Mutating a nanobody against a Pseudobacteroides DnaJ domain protein

The target is a heat shock protein DnaJ domain protein from Pseudobacteroides, possibly just one domain of it: MGNEELNLMLEKLTKLRDQLVKLNEKTGALDRARGMREEILKVGWKGIMEKYHPDVNTQDPAANELFKMYKFVYEDMKKKMMDM

The starting nanobody, numbered sequentially along the chain rather than by an antibody scheme, is: EVQLQASGGGLVQAGGSLRLSCAASGRTSSNLLMAWFRQAPGKEREFVTAILLIGGTTSYTDSVKGRFTISRDNAKNTVYLEMNSLKPEDTAVYYCATHRNSPTGLLVDSDSYDYWGQGTQVTVSS

Modelled complex:
Amino acid sequence: MGNEELNLMLEKLTKLRDQLVKLNEKTGALDRARGMREEILKVGWKGIMEKYHPDVNTQDPAANELFKMYKFVYEDMKKKMMDM
Amino acid sequence: EVQLQASGGGLVQAGGSLRLSCAASGRTSSNLLMAWFRQAPGKEREFVTAILLIGGTTSYTDSVKGRFTISRDNAKNTVYLEMNSLKPEDTAVYYCATHRNSPTGLLVDSDSYDYWGQGTQVTVSS
Repeated sequence: MGNEELNLMLEKLTKLRDQLVKLNEKTGALDRARGMREEILKVGWKGIMEKYHPDVNTQDPAANELFKMYKFVYEDMKKKMMDM
Repeated sequence: EVQLQASGGGLVQAGGSLRLSCAASGRTSSNLLMAWFRQAPGKEREFVTAILLIGGTTSYTDSVKGRFTISRDNAKNTVYLEMNSLKPEDTAVYYCATHRNSPTGLLVDSDSYDYWGQGTQVTVSS
């Protein structure tokens, strides 16, 4: 097993540990997704863009990442509505 | 409902370091990020830094980049602010903050946050 393969294995073990920590906070993942859906329903996708779109937030890294998270949730909401 | 407890402030000479802590308790499971703000005497409260609780992406105001580091300990529901190369201009009361579902405006605006810790005083002498 080479150093590169060992590093990949260590990365996978780290991800597993992080998943176990997330399981200890399992309601948090669901609560966060629910909170983001509720906010989208409250202010609309336009409202989310006005807060977090890169053009509004001057390329703030945390705001940019939050925008990506909201976009993922929004697309999932649209997919579920289309499947109805 | 979230309760925040900021601690770790103190008096330090210019060039020194301090580490602030913000411990969260209560219903923290829906929080997306935590932020630090500071308020110097006679000035408006200003954004310092924030960290996303998922993924760990961080943001800093320009005046602290390279000197301050925000981090999170997921097991303790605690966020830290490591402040290095402190300057007299960093003297302020430091507050941590979070939101109920999401910040209600821009991340740099203090009005975007619902829950605030008690402040902790940082004083940097020349």

Nothing here is measured in the lab; all structures and binding effects are computational predictions.

1. The S29E/P103I variant's predicted affinity sinks below that of the parent, which at this point is the starting design. In the parent, CDR1 residue S29 hydrogen-bonds to target D31, and the backbone of CDR3 residue P103 hydrogen-bonds to target K51 and Y52. The variant has no reliable binding pose. Glutamate would put a negative charge beside an aspartate, and losing the proline could loosen CDR3, so either mutation may be responsible. The parent stays.

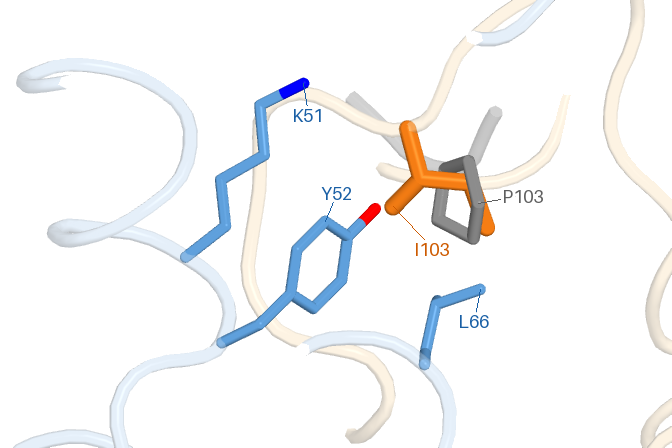
P103I laid onto the parent's pose near target K51, Y52 and L66, with the old side chain in gray, the new one in orange and target residues in blue. The close-ups each come from a single predicted structure, whose polar contacts are dashed; only those that persist from model to model count as bonds in the text.

2. With L52V/L106R in place, the binder is predicted to outperform the parent. In CDR2, the smaller V52 keeps the leucine's contacts with target A62 and E65 and adds L66, which binder L107 now reaches too. In CDR3, L106 rests against target K51, whereas R106 finds no consistent partner. Binder N31 also loses a backbone hydrogen bond to target R32. A closer fit around the hydrophobic L66 is a plausible explanation, though the two mutations are not separated. Both carry forward.

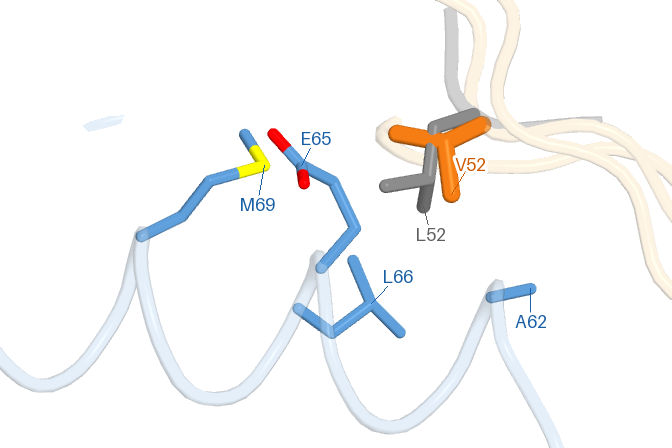
L52V beside target A62, E65, L66 and M69.

3. Our model suggests that S30G/L32A/V52L severely hinders recognition of the target. No dependable pose emerges. In the parent, binder S30 touches target D31, binder L32 lies against target R32, M36 and L66, and V52 covers target A62, E65 and L66. Alanine is too short to fill the leucine's place, which makes L32A a natural suspect. But glycine also removes a side chain from CDR1, and V52L reverses part of step 2, so the blame cannot be assigned. The parent is kept.

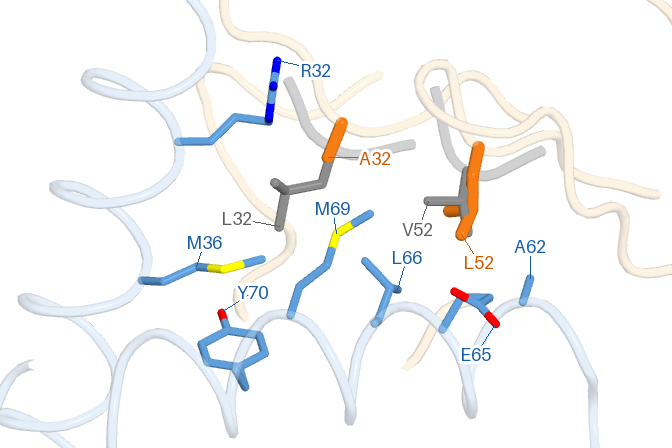
V52L and L32A among target R32, M36, A62, E65, L66, M69 and Y70.

4. Checked in silico, I54D/T57D/P103I looks like a major downgrade, and it is dropped. The parent's CDR2 sets I54 against target R32 and T57 against target P61 and E65, while the P103 backbone bonds to target Y52. The variant cannot be placed with confidence. Aspartate might seem a good partner for R32, but it gives up isoleucine's nonpolar surface, and a second aspartate near E65 invites repulsion. P103I appears here as in step 1, again with other mutations, so its own effect is unresolved.

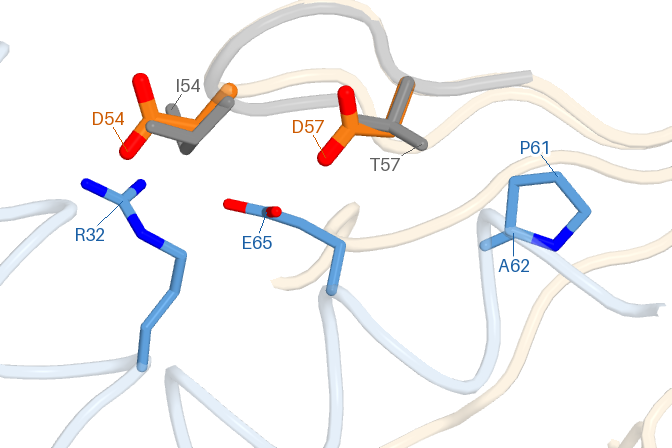
T57D and I54D laid onto the parent's pose near target R32, P61, A62 and E65.

5. Carrying S59W/S102G, the binder is expected to bind far more weakly than the parent. Both serines make hydrogen bonds in the parent: CDR2's S59 to target D60 and the backbone of A62, and CDR3's S102 to target Y70. The variant yields no convincing complex. Tryptophan probably cannot fit where a small hydroxyl sits so near the target backbone, and glycine leaves position 102 with no side chain to offer. Neither mutation is kept.

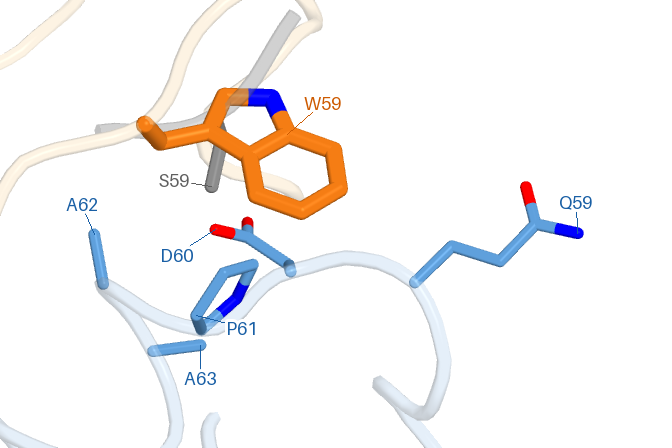
S59W beside target Q59, D60, P61, A62 and A63.

6. For the pair S29R/V108N, the predicted standing is about level with the parent. R29 replaces the serine's hydrogen bond to target D31 with a salt bridge, touches target T27 and G28, and makes a backbone bond to R32. CDR3 position 108 has no lasting contact either way. Elsewhere, binder T57 and R106 pick up contacts, but S59 loses its bond to target A62, P103 its bond to Y52, and N101 its contact with G35. The gains and losses may simply cancel, and the parent stays.

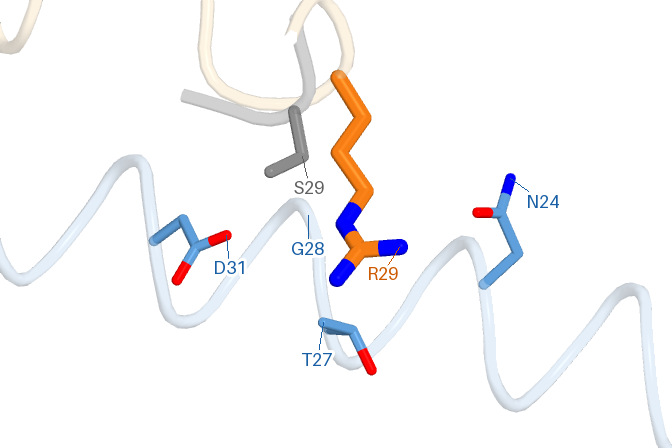
S29R near target N24, T27, G28 and D31.

7. The T58A variant's computed affinity rises above the parent's. This CDR2 position only grazes target P61 and A62, whether it holds threonine or alanine, so the contacts do not explain the gain. It sits between binder T57 and S59, which both engage the target, and a smaller side chain might let that stretch settle more comfortably, but that is a guess. T58A joins the parent.

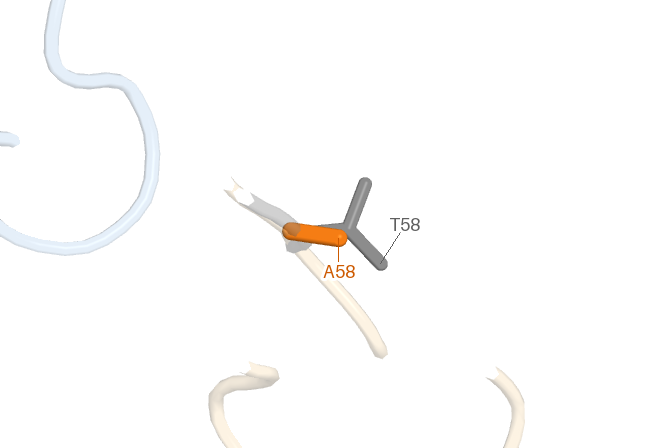
T58A, with no target residue close enough to be drawn.

8. With N101Y in place, the binder underperforms the parent in the prediction. In CDR3, N101 lies against target G35 and hydrogen-bonds to target E38. Tyrosine keeps the G35 contact but loses the hydrogen bond, and a new backbone bond from binder S29 to target R32 is apparently not enough to compensate. The short amide seems better placed for polar contacts with this helix than a hydroxyl at the far end of a ring. N101 stays.

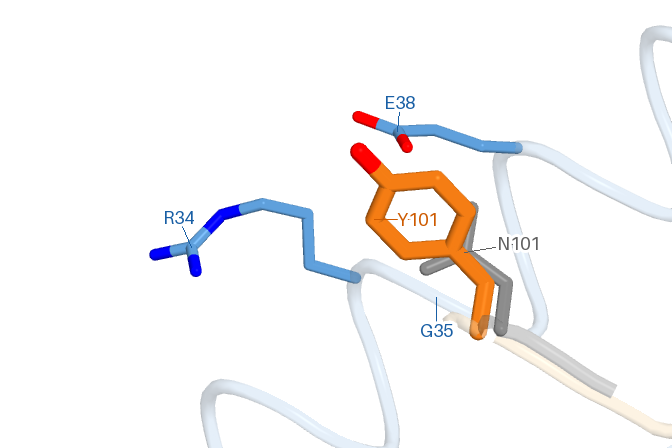
N101Y beside target R34, G35 and E38.

9. Our model suggests that S102I enhances recognition of the target. The serine's hydrogen bond to target Y70 gives way to isoleucine packing against target R32, G35 and M36. Around it, binder L32 trades target M36 for M69, P103 reaches target L66, and S29 leaves target D31 for a backbone bond to R32. A glycine, a methionine and the aliphatic stem of an arginine offer a largely nonpolar surface, and covering it is probably worth more than the lost hydrogen bond. I102 carries forward.

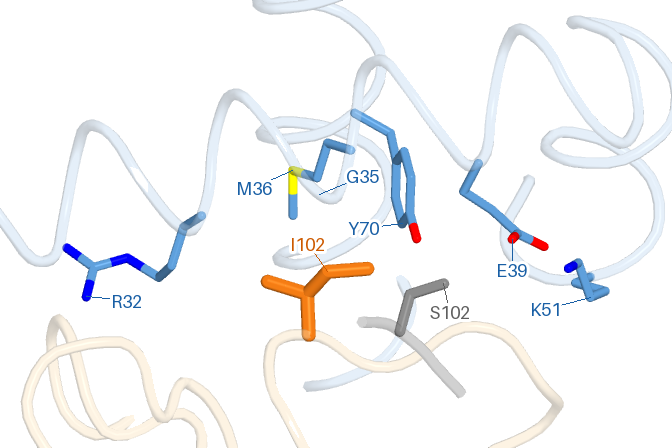
S102I among target R32, G35, M36, E39, K51 and Y70.

10. Tested computationally, T104R looks like a large step down. In the parent's CDR3, T104 rests against target E39 and makes backbone hydrogen bonds to target K51 and Y52. R104 keeps only the bond to K51. An arginine near a glutamate sounds attractive, but no salt bridge appears and the E39 contact itself is lost. In this parent, the long side chain seems unable to settle without disturbing the loop's hold on the target. The parent is unchanged.

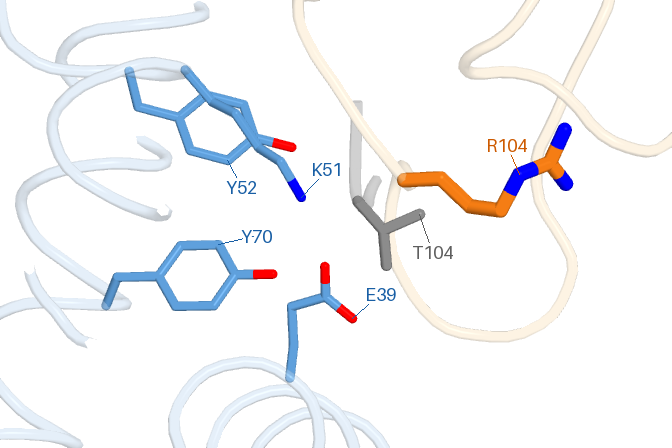
T104R near target E39, K51, Y52 and Y70.

11. Carrying G105S, the binder is predicted to be heavily impaired relative to the parent. The backbone at this CDR3 position hydrogen-bonds to target Y52 both before and after, so the contacts give no reason for the drop. Glycine can adopt backbone angles that are costly for other residues, and it fits where there is no room for a side chain. Either property could matter in a loop lying this close to the target. G105 stays.

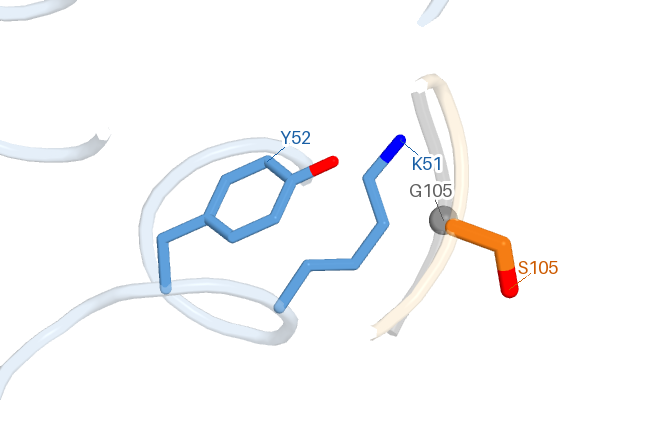
G105S beside target K51 and Y52.

12. For the CDR3 set H99D/T104R/S110P, the prediction is a binder that outperforms the parent. Positions 99 and 110 make no sustained target contact before or after. R104 again lacks the threonine's backbone bond to target Y52, but this time holds on to E39 as well as K51. Binder R100 gains a salt bridge to target D31, S30 a backbone bond to target R32, and L33 a contact with target L66. Since T104R alone is strongly unfavorable in step 10, H99D, S110P or both probably make the difference, perhaps by reshaping the loop. All three carry forward.

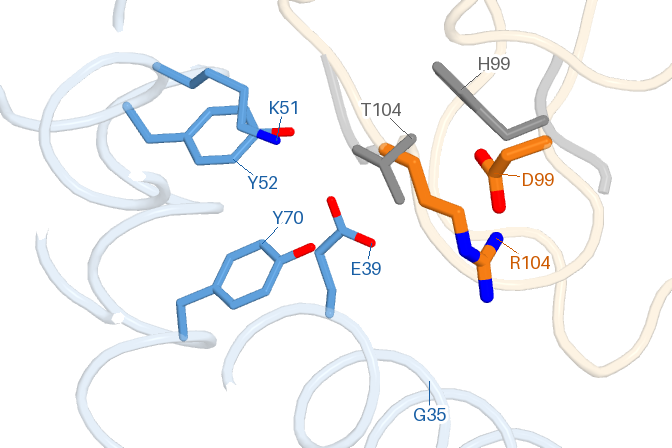
T104R and H99D, shown with target G35, E39, K51, Y52 and Y70.

13. The T57F variant's modelled affinity falls far below the parent's. T57 in CDR2 fits against target P61 and E65, and with phenylalanine there the binder has no well-defined pose. Aromatic rings often pack well on proline, but this one is much larger than the threonine and probably lacks the room. With the aspartate-containing variant of step 4 also faring badly, a compact, uncharged residue looks the safest choice. T57 is kept.

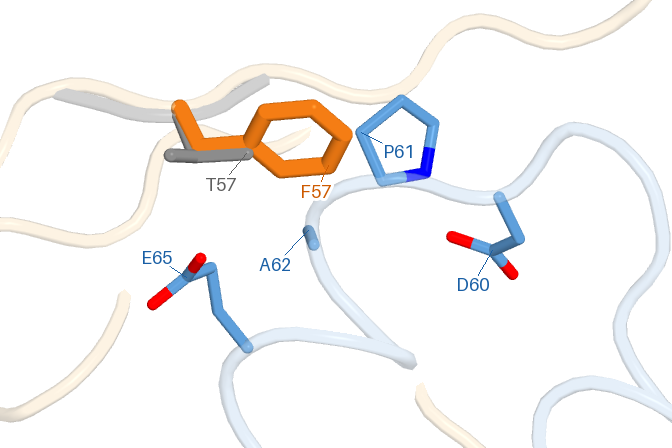
T57F laid onto the parent's pose near target D60, P61, A62 and E65.

14. With N31K/N101S/R104W in place, the binder is expected to fall well short of the parent, and no trustworthy pose is found. In the parent, CDR1's N31 only brushes target R32. N101 now hydrogen-bonds to both the side chain and backbone of target D31 and packs against D31 and R32, while R104 contacts target E39 and K51. Serine may be too short to replace N101, lysine brings a positive charge near R32, and tryptophan adds rigid bulk to CDR3. Any of these could contribute, and none is kept.

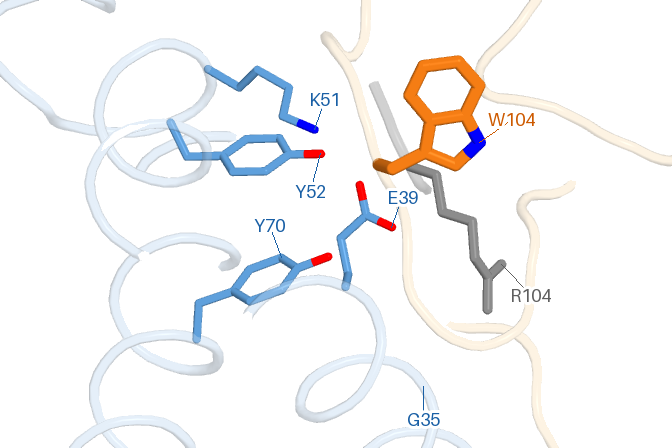
R104W laid onto the parent's pose near target G35, E39, K51, Y52 and Y70.

15. Our model suggests that S30G/I102P/R104S greatly hinders recognition of the target. G30 retains only glancing contact where the serine bonds to target D31 and R32. P102 keeps target G35 but exchanges R32 and M36 for E39 and Y70. S104 loses target E39 and hardly reaches K51. Binder R100 also loses its salt bridge to target D31, and a few new contacts, including a bond from binder S29 to that aspartate, do not make up the loss. The damage appears spread across CDR1 and CDR3, and the parent stays.

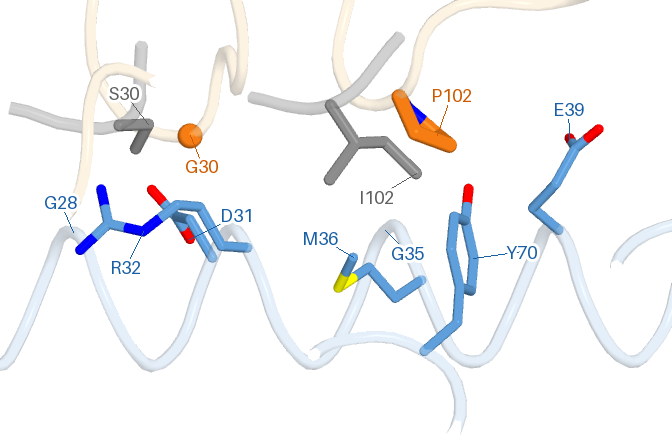
I102P and S30G near target G28, D31, R32, G35, M36, E39 and Y70.

16. Checked in silico, N31I/N101G/R106E looks like a steep downgrade, with no credible pose. Binder N31 has little contact to lose, but glycine removes the amide that N101 presents to target D31. In this parent, R106 hydrogen-bonds to the backbone of target E50 and lies along K51. Glutamate cannot donate a hydrogen bond from its side chain and could be repelled by E50, despite the neighboring lysine. These effects cannot be separated, and the whole set is discarded.

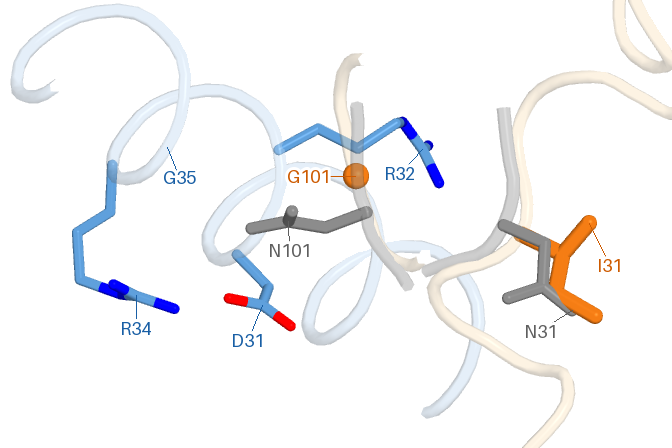
N101G and N31I laid onto the parent's pose near target D31, R32, R34 and G35.

17. Carrying V52L/N101L/G105L, the binder is predicted to bind much less well than the parent. The parent has V52 against target A62, N101 bonded to target D31, and the G105 backbone bonded to target Y52; the variant settles into no clear pose. Leucine is close to asparagine in size but has no polar side-chain atoms for D31. At 105, even serine is costly in step 11, so leucine is a likely liability there too. The parent stays.

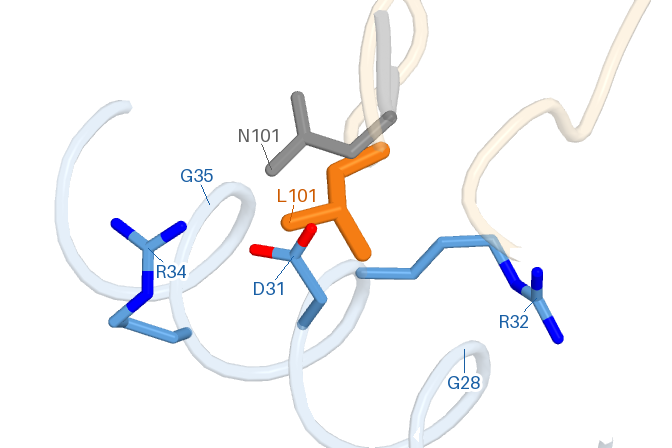
N101L laid onto the parent's pose near target G28, D31, R32, R34 and G35.

18. For the single mutation R100L, the computed standing is far below the parent. R100 in CDR3 forms a salt bridge with target D31, although it also sits near the like-charged target R34. Leucine makes no stable contact at all. Other contacts go with it: binder N101 loses a hydrogen bond to target D31, S29 leaves target N24, and R104 leaves target E39. The salt bridge seems to outweigh any repulsion from R34 and may help hold the neighboring residues in place. R100 is kept.

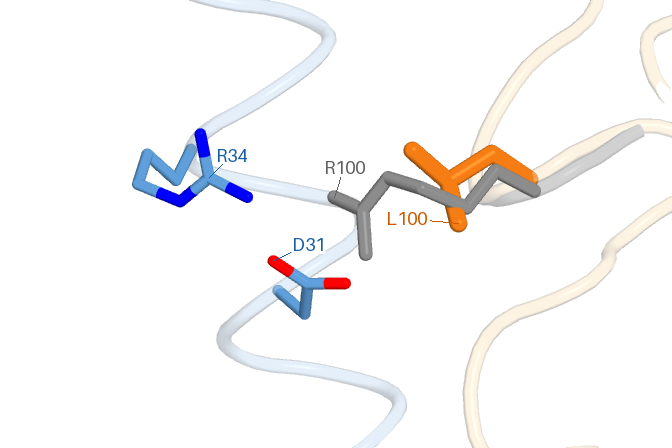
R100L beside target D31 and R34.

19. The S30L variant's predicted affinity sinks far below the parent's. S30 in CDR1 hydrogen-bonds to target D31 and makes a backbone bond to target R32, whereas leucine merely leans on D31. Binder S29 loses its contacts with target N24 and R32, and the R100 salt bridge disappears; the only gain is binder L107 touching target A63. A bulky nonpolar group probably disrupts the polar network around D31. That also fits the poor showing of both S30G combinations, which likewise lack the hydroxyl. S30 stays.

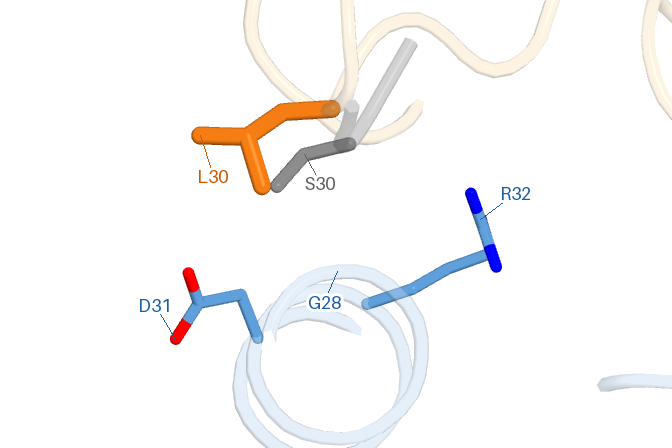
S30L near target G28, D31 and R32.

The best design overall is the one from step 12, carrying L52V/T58A/H99D/S102I/T104R/L106R/S110P. It has a confidently modelled interface and is predicted to bind far better than the starting nanobody: EVQLQASGGGLVQAGGSLRLSCAASGRTSSNLLMAWFRQAPGKEREFVTAIVLIGGTASYTDSVKGRFTISRDNAKNTVYLEMNSLKPEDTAVYYCATDRNIPRGRLVDPDSYDYWGQGTQVTVSS

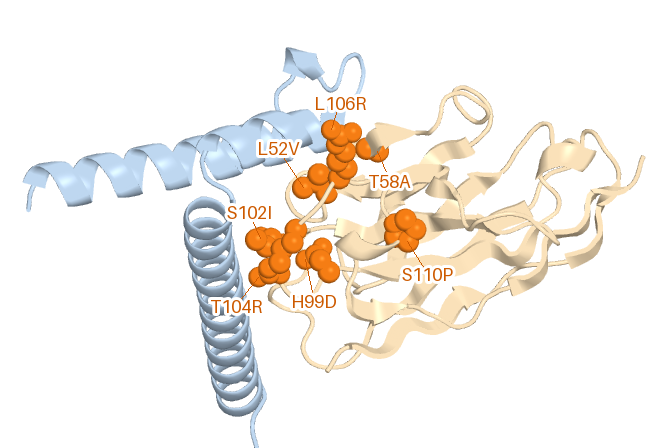
The whole final complex, with the target in pale blue, the binder in pale orange and the side chains that differ from the start as orange spheres.

So what does this target want? The predictions favor polar partners around target D31: a small hydroxyl at binder position 30, a positive charge at 100 and a short amide at 101. Single mutations at each of these positions lower predicted binding, and every variant that replaces N101 does worse than its parent.

Next to that, the predictions favor aliphatic side chains over target R32, G35, M36, L66 and M69. I102 has the most direct support, with binder L32, L33 and I54 supplying further packing. Along target D60 to E65, the preferred CDR2 residues are compact: V52, T57 and the hydrogen-bonding S59, with alanine at the barely contacting position 58.

Around target E50, K51, Y52 and Y70, CDR3 attaches largely through backbone hydrogen bonds, so loop shape appears to matter as much as side-chain chemistry. The favored loop keeps P103 and G105, has R106 against target E50 and K51, and sets L107 against target Y52 and A62. R104 is favored only in the company of D99 and P110.

On these predictions, avoid large aromatics at binder positions 57 and 101, leucine at 30 or 100, a side chain at 105, and T104R on its own. Acidic residues facing target D31, E50 or E65, tryptophan at 59 and a shortened side chain at binder position 32 also look risky, though that evidence comes only from combined mutations.